Substitutions in a helical minibinder directed at ClpS

The binder covers a surface of the bacterial Clp protease adapter protein ClpS made of an acidic loop, adjoining helices bearing acidic and aromatic side chains, and a second loop that mixes arginines with aliphatic residues. All structures and effects on binding described here are computed, and none has been measured.

Target sequence: MRSKEVLQEHSVKLQQKPRPKRQPRYHVILWDDDEHTYDYVIQMMRELFGYPEEQGFQIAAGVDQAGRAICLTTTREHAELKRDQIHAYGKDRLIRQCKGSMWASIEPQPETT

Starting sequence of the 84-residue binder: GPAEREEELFRLADQYIARLDRAFEEGVETLTAEALVERGIDIYEEFVEEVKGAPNAGRPIKRLRKQLGFFARDALKAAAAKAQ

The two are predicted to dock like this:
Amino acid sequence: MRSKEVLQEHSVKLQQKPRPKRQPRYHVILWDDDEHTYDYVIQMMRELFGYPEEQGFQIAAGVDQAGRAICLTTTREHAELKRDQIHAYGKDRLIRQCKGSMWASIEPQPETT
Amino acid sequence: GPAEREEELFRLADQYIARLDRAFEEGVETLTAEALVERGIDIYEEFVEEVKGAPNAGRPIKRLRKQLGFFARDALKAAAAKAQ
């Protein structure tokens, strides 16, 4: 009688969590520099994000024209992973003086209230 | 003035783009993709050295760097097509 009810109530209480607050989304931002070609960005977007060439070109053009572009909007931990992957991607071998990867950052997506 | 000098640097960059185009046509059938890409890199670096120190060289260099990327991609595509 009581033990079966107590087990179900404890199971329900143990699994009842406060309704999670809506998680903020994060942008992964790719920043322009003087050491990477469009082809580098296109290939990186394909390899790291699975983006087709046309989308990679649009990102490269956005970086070129505006100084930065959003690569992805996702959860914080996923955005941190993608930023770190960009930082580890390596140098552009077409540019012999290139010292390393492009720079990326993450930032929270603004919320409208 | 600085705007006038930038126009000169763009004209020079366009000459180097023409050199990339000629190097591609001369080498695409006769060179490996790697050797063709290295020639394109050499042409790009010649431009960068020629305009070294010019205060308005940034955008002309960026134009040629963009063309080098396309040059290298086209060299690899051409080599893949020959291997078919």

At the start, binder helix 2 lies against target Leu94, Ile95 and Arg96. Helix 3 also meets that loop and extends across the acidic loop and the target helices. Each design is made from the best one so far, the incumbent, and compared with it.

1. The first design has aspartate in place of Glu45, a helix 2 residue that lies against target Arg96 and forms a salt bridge with it. Predicted binding is greatly improved, and this design becomes the incumbent. Asp45 keeps the salt bridge without the packing. Its shorter, less flexible side chain may hold the charge pair at a lower entropic cost, although the contacts alone do not explain so large a gain.

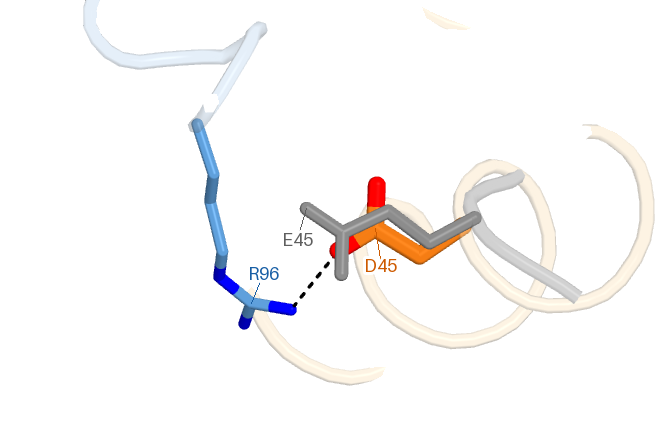
Aspartate in place of Glu45 beside target Arg96, with the old side chain gray, the new one orange and the target residue blue. These views use one predicted model apiece and draw its polar contacts as dashes; the text follows the consensus of the predictions, so the two can differ.

2. Glutamate is placed in helix 3 instead of Ala72, whose methyl group rests on target Leu94. The design scores far below the incumbent. No reliable binding arrangement emerges, so the glutamate's contacts are unknown. A longer, charged side chain probably fits poorly against the leucine, and nearby target Asp39 may repel it.

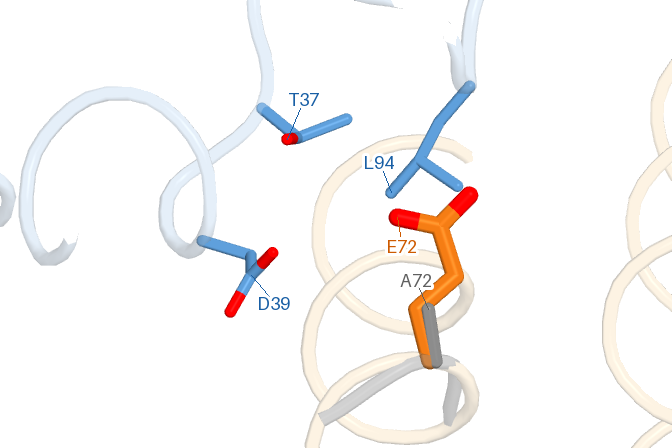
Glutamate in place of Ala72, overlaid on the earlier pose, with target Thr37, Asp39 and Leu94.

3. Methionine takes the place of Lys62 in helix 3, which forms salt bridges with target Asp32 and Asp64 and also lies against the latter. Predicted affinity falls sharply. Met62 still touches Asp64, but both salt bridges are gone. Since methionine is similar to lysine in length, the positive charge appears to be what matters between these two carboxylates.

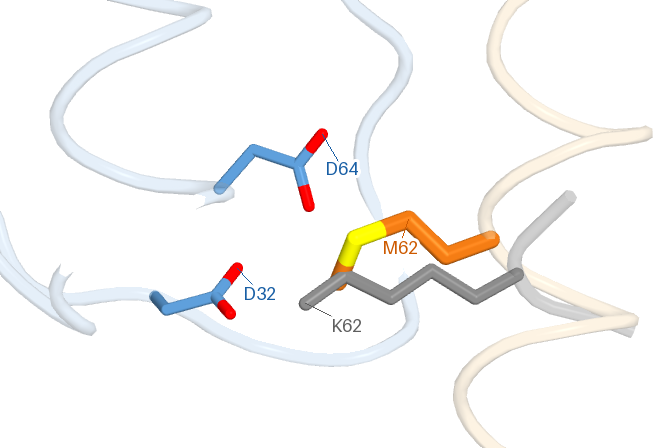
Methionine in place of Lys62, with target Asp32 and Asp64.

4. This design has tryptophan in place of Ile41 and tyrosine in place of Arg65. Ile41, in helix 2, sits against target Leu94 and Arg96, while Arg65, in helix 3, hydrogen-bonds to the backbone of target Asp34 and contacts Asp34, Thr37 and Ile95. The pair underperforms in silico by a wide margin. The binder cannot be placed with confidence. Either ring could crowd the interface, and tyrosine removes a positive charge beside the acidic loop, but the two effects cannot be separated.

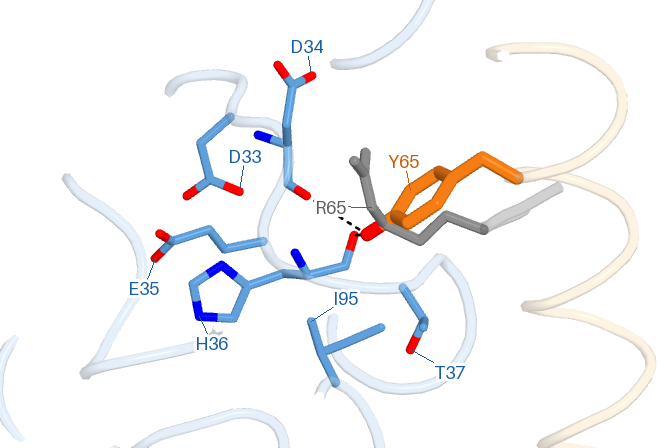
Tyrosine in place of Arg65, with target Asp33 through Thr37 and Ile95.

5. Phenylalanine stands in place of Ile41, the binder residue that rests on target Leu94 and Arg96. Predicted binding is greatly reduced. The pose is again uncertain, which suggests that a broad, rigid ring does not fit where the compact isoleucine does. Tryptophan may therefore have been enough to cause the loss in design 4.

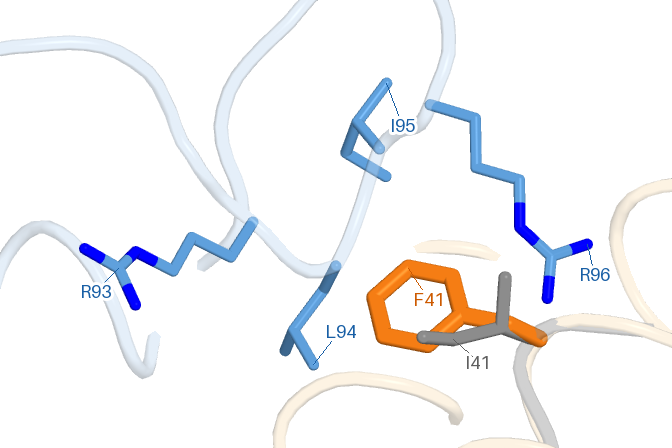
Phenylalanine in place of Ile41, overlaid on the earlier pose, with target Arg93 through Arg96.

6. Isoleucine is introduced in place of Arg73, a helix 3 residue that forms a salt bridge with target Glu53. The design scores above the incumbent and replaces it, so Asp45 and Ile73 are both carried forward. Ile73 gives up the salt bridge and settles against target Asp39. Close packing by a compact side chain may be worth more here than an ion pair at the end of a long, flexible one.

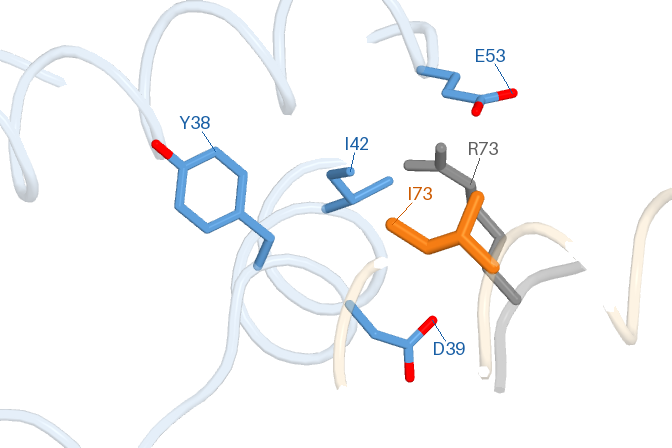
Isoleucine in place of Arg73, with target Tyr38, Asp39, Ile42 and Glu53.

7. Arginine takes the place of Gly58, a helix 3 residue with no consistent target contact. Predicted binding is essentially unchanged, and the incumbent stays. Arg58 lies along target Asp34 and forms a salt bridge with it. The cost of ordering and desolvating the arginine may cancel what the new pair provides.

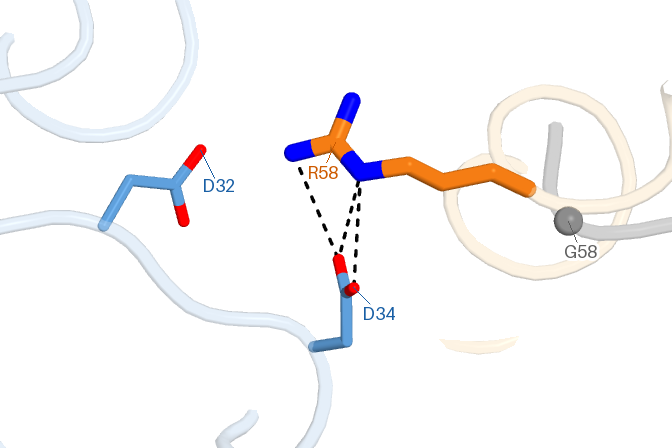
Arginine in place of Gly58, with target Asp32 and Asp34.

8. This design has asparagine in place of Val37, a helix 2 residue that only grazes target Arg93 and Leu94. Predicted affinity falls steeply. The binder shifts, leaving Asn37 in faint contact with target Ser105. Asparagine is polar and a poor helix former, so it may disturb the local packing that positions helix 2.

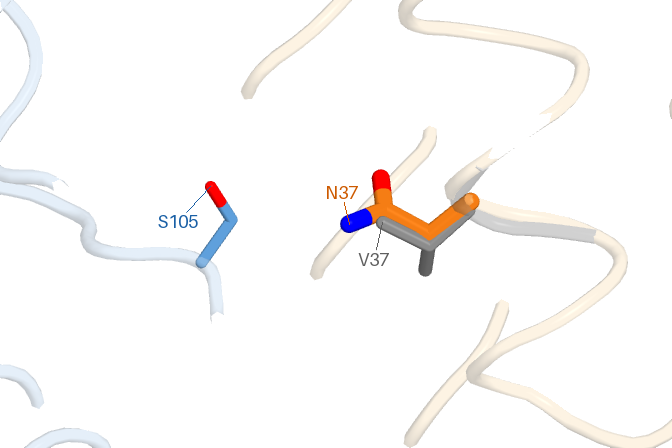
Asparagine in place of Val37 near target Ser105, with the earlier binder overlaid on the new pose.

9. Phenylalanine in place of Ile41 is examined in the binder that now carries Ile73, again replacing the side chain that meets target Leu94 and Arg96. The design scores far below the incumbent. As in design 5, no dependable pose is obtained. The agreement between the two backgrounds supports a local mismatch of shape.

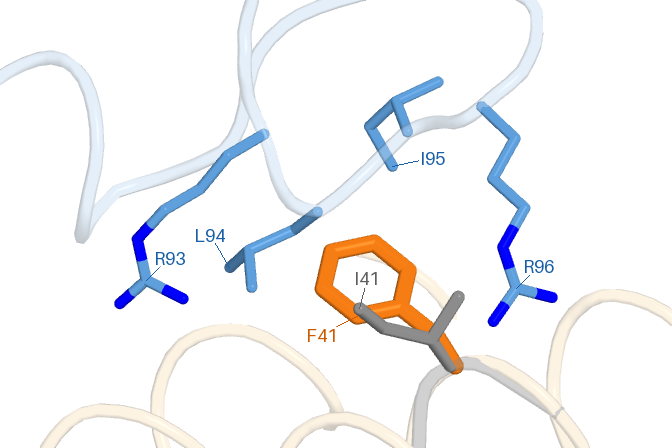
Phenylalanine in place of Ile41, superimposed on the earlier pose, with target Arg93, Leu94, Ile95 and Arg96.

10. Serine stands in place of Thr32, which lies in a binder loop and makes no lasting contact with the target. The design scores about level with the incumbent and is not kept. Ser32 does not engage the target either, and exchanging one small hydroxyl residue for another probably leaves the loop much as it was.

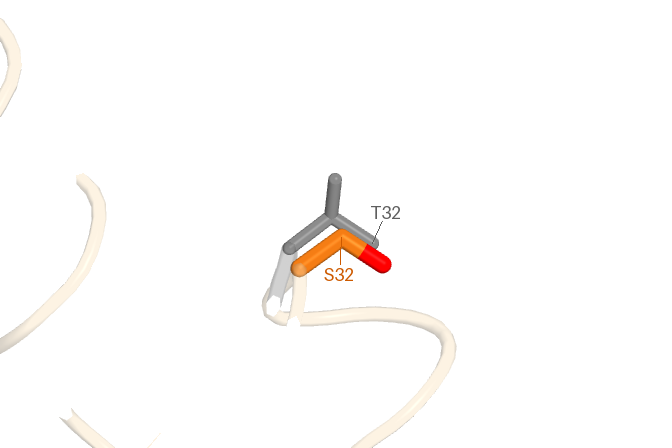
Serine in place of Thr32, with no target residue near enough to be drawn.

11. Asparagine takes the place of Tyr44, the helix 2 residue that leans on target Ile95. Predicted binding is strongly reduced. Asn44 finds no stable partner, and the binder moves. In helix 3, Lys62 loses its salt bridge to target Asp64, Arg65 its packing against target Asp34, and Ala72 its contact with target Leu94. The large tyrosine side chain thus seems to help seat both helices.

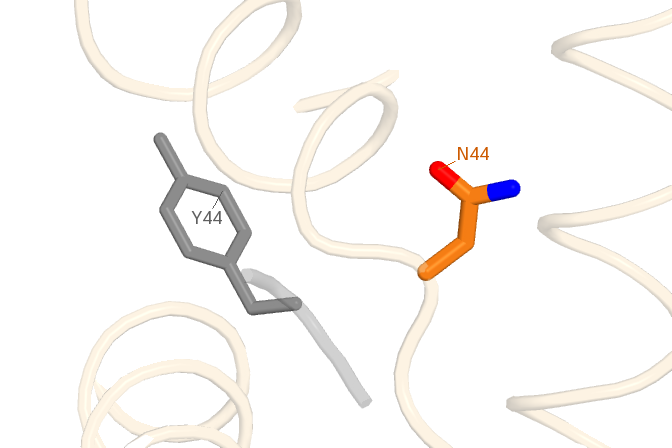
Asparagine in place of Tyr44, with the earlier binder overlaid on the new pose and no target residue near enough to be drawn.

12. Histidine is introduced in place of Gly69, where helix 3 lightly brushes target Thr37, Asp39 and Leu94. The design heavily underperforms the incumbent in silico. The binder adopts a different pose, with His69 against target Trp103. Glycine probably lets the helix approach so closely that the original arrangement has no room for a ring.

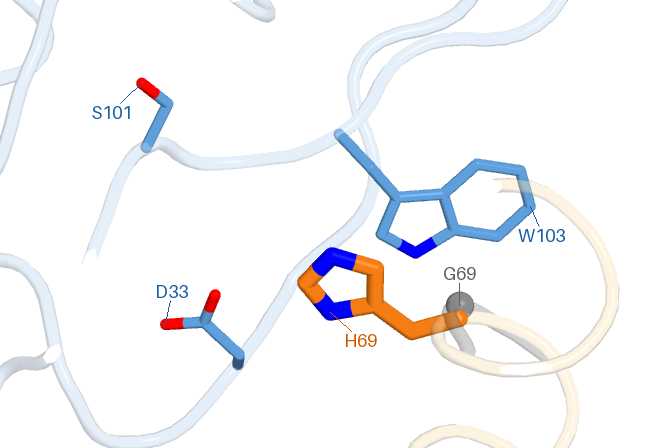
Histidine in place of Gly69 near target Asp33, Ser101 and Trp103, with the earlier binder overlaid on the new pose.

13. Helix 2 receives methionine in place of Glu38 and glutamine in place of Ile41. Glu38 forms a salt bridge with target Arg96, and Ile41 contacts both that arginine and target Leu94. Predicted affinity falls by a large margin. Met38 only skims Arg96, whereas Gln41 retains the packing and adds hydrogen bonds to Arg96 and to the backbone of target Arg93 and Leu94. These bonds may not repay the lost ion pair and the burial of a polar amide, though neither substitution is tested alone.

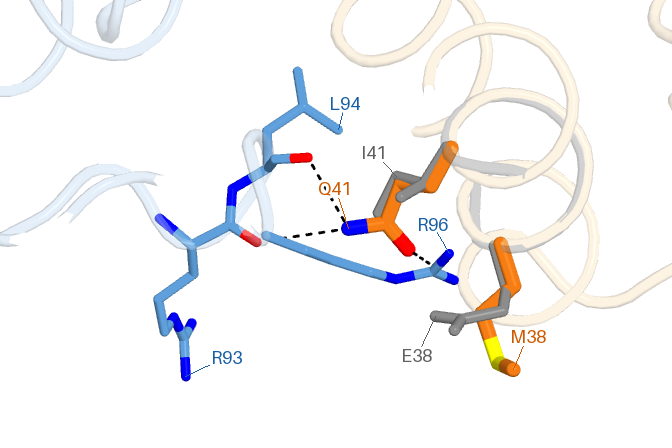
Glutamine in place of Ile41 and methionine in place of Glu38 near target Arg93, Leu94 and Arg96, with the earlier binder overlaid on the new pose.

14. Lysine stands in place of Ile73, which rests against target Asp39. Predicted binding is much reduced. Lys73 pairs with target Glu53, as arginine did, and binder Lys62 gains packing against target Asp64. However, the salt bridges from binder Lys66 to Asp64 and from binder Lys77 to Glu53 are lost. A positive residue at position 73 may compete with Lys77 for the same glutamate, which would fit both lysine and arginine scoring below isoleucine.

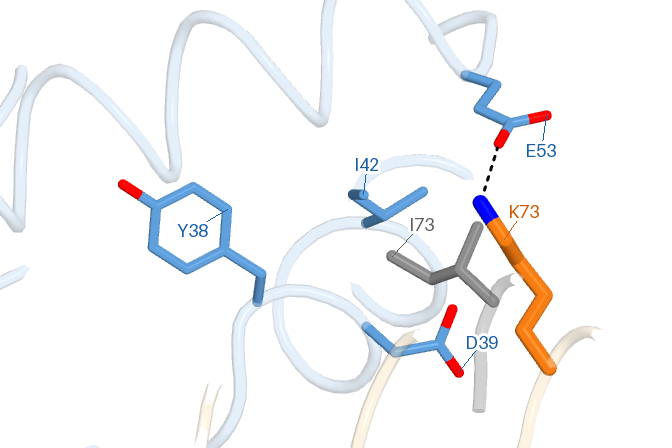
Lysine in place of Ile73, with target Tyr38, Asp39, Ile42 and Glu53.

15. This design has leucine in place of Ala33, a helix 2 residue without a regular target partner. It scores below the incumbent. Leu33 has no such partner either, so the interface contacts do not explain the loss.

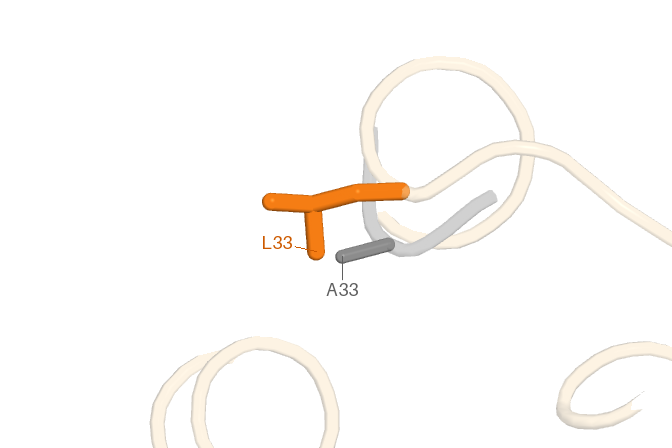
Leucine in place of Ala33, with no target residue near enough to be drawn.

16. Helix 3 receives arginine in place of both Gly58, which has no consistent target contact, and Leu76, which just reaches target Asp39 and Arg93. Predicted affinity rises, and the design becomes the incumbent. Arg58 again lies against target Asp34 and pairs with its charge, while Arg76 forms a salt bridge with Asp39. Because Arg58 alone is neutral on the same background in design 7, the gain likely depends on Arg76, either by itself or together with Arg58.

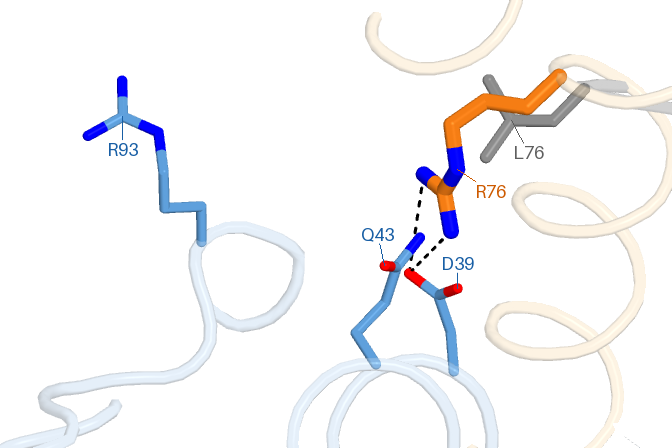
Arginine in place of Leu76, with target Asp39, Gln43 and Arg93.

Design 16 is the best of the series. It carries Asp45, Arg58, Ile73 and Arg76, scores far above the starting design, and has a confidently modelled interface.

Final sequence: GPAEREEELFRLADQYIARLDRAFEEGVETLTAEALVERGIDIYDEFVEEVKGAPNARRPIKRLRKQLGFFAIDARKAAAAKAQ

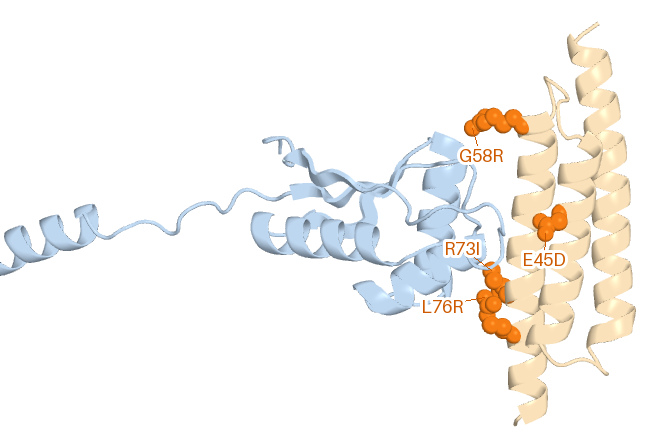
The whole final complex, with the target pale blue, the binder pale orange and the side chains that differ from the start as orange spheres.

The predictions favor a binder that matches charge on either side of a closely fitted nonpolar patch. On helix 2, acidic residues at positions 38, 42 and 45 surround target Arg96, with aspartate preferred to glutamate at 45. On helix 3, basic residues meet the target's carboxylates: Lys62 pairs with Asp32 and Asp64, Arg65 with Asp34, Lys66 with Asp64, Arg76 with Asp39, and Lys77 with Glu53. Binder Arg58 also reaches Asp34 but brings no clear gain alone. Binder Ile41, Tyr44, Leu68 and Ala72 cover target Leu94 and Ile95, and binder Phe70 meets target Tyr38 and Phe57, although positions 42, 66, 68, 70 and 77 are never varied.

The predictions also favor keeping binder Gly69 and Ala72 small, Tyr44 large, and positions 37, 41 and 73 branched and aliphatic. They argue against rings at 41 or 69, glutamate at 72, asparagine at 37 or 44, leucine at 33, loss of the charge at 62, and a positive charge at 73. An added salt bridge or hydrogen bond does not by itself raise predicted affinity, and is best judged together with the contacts it displaces.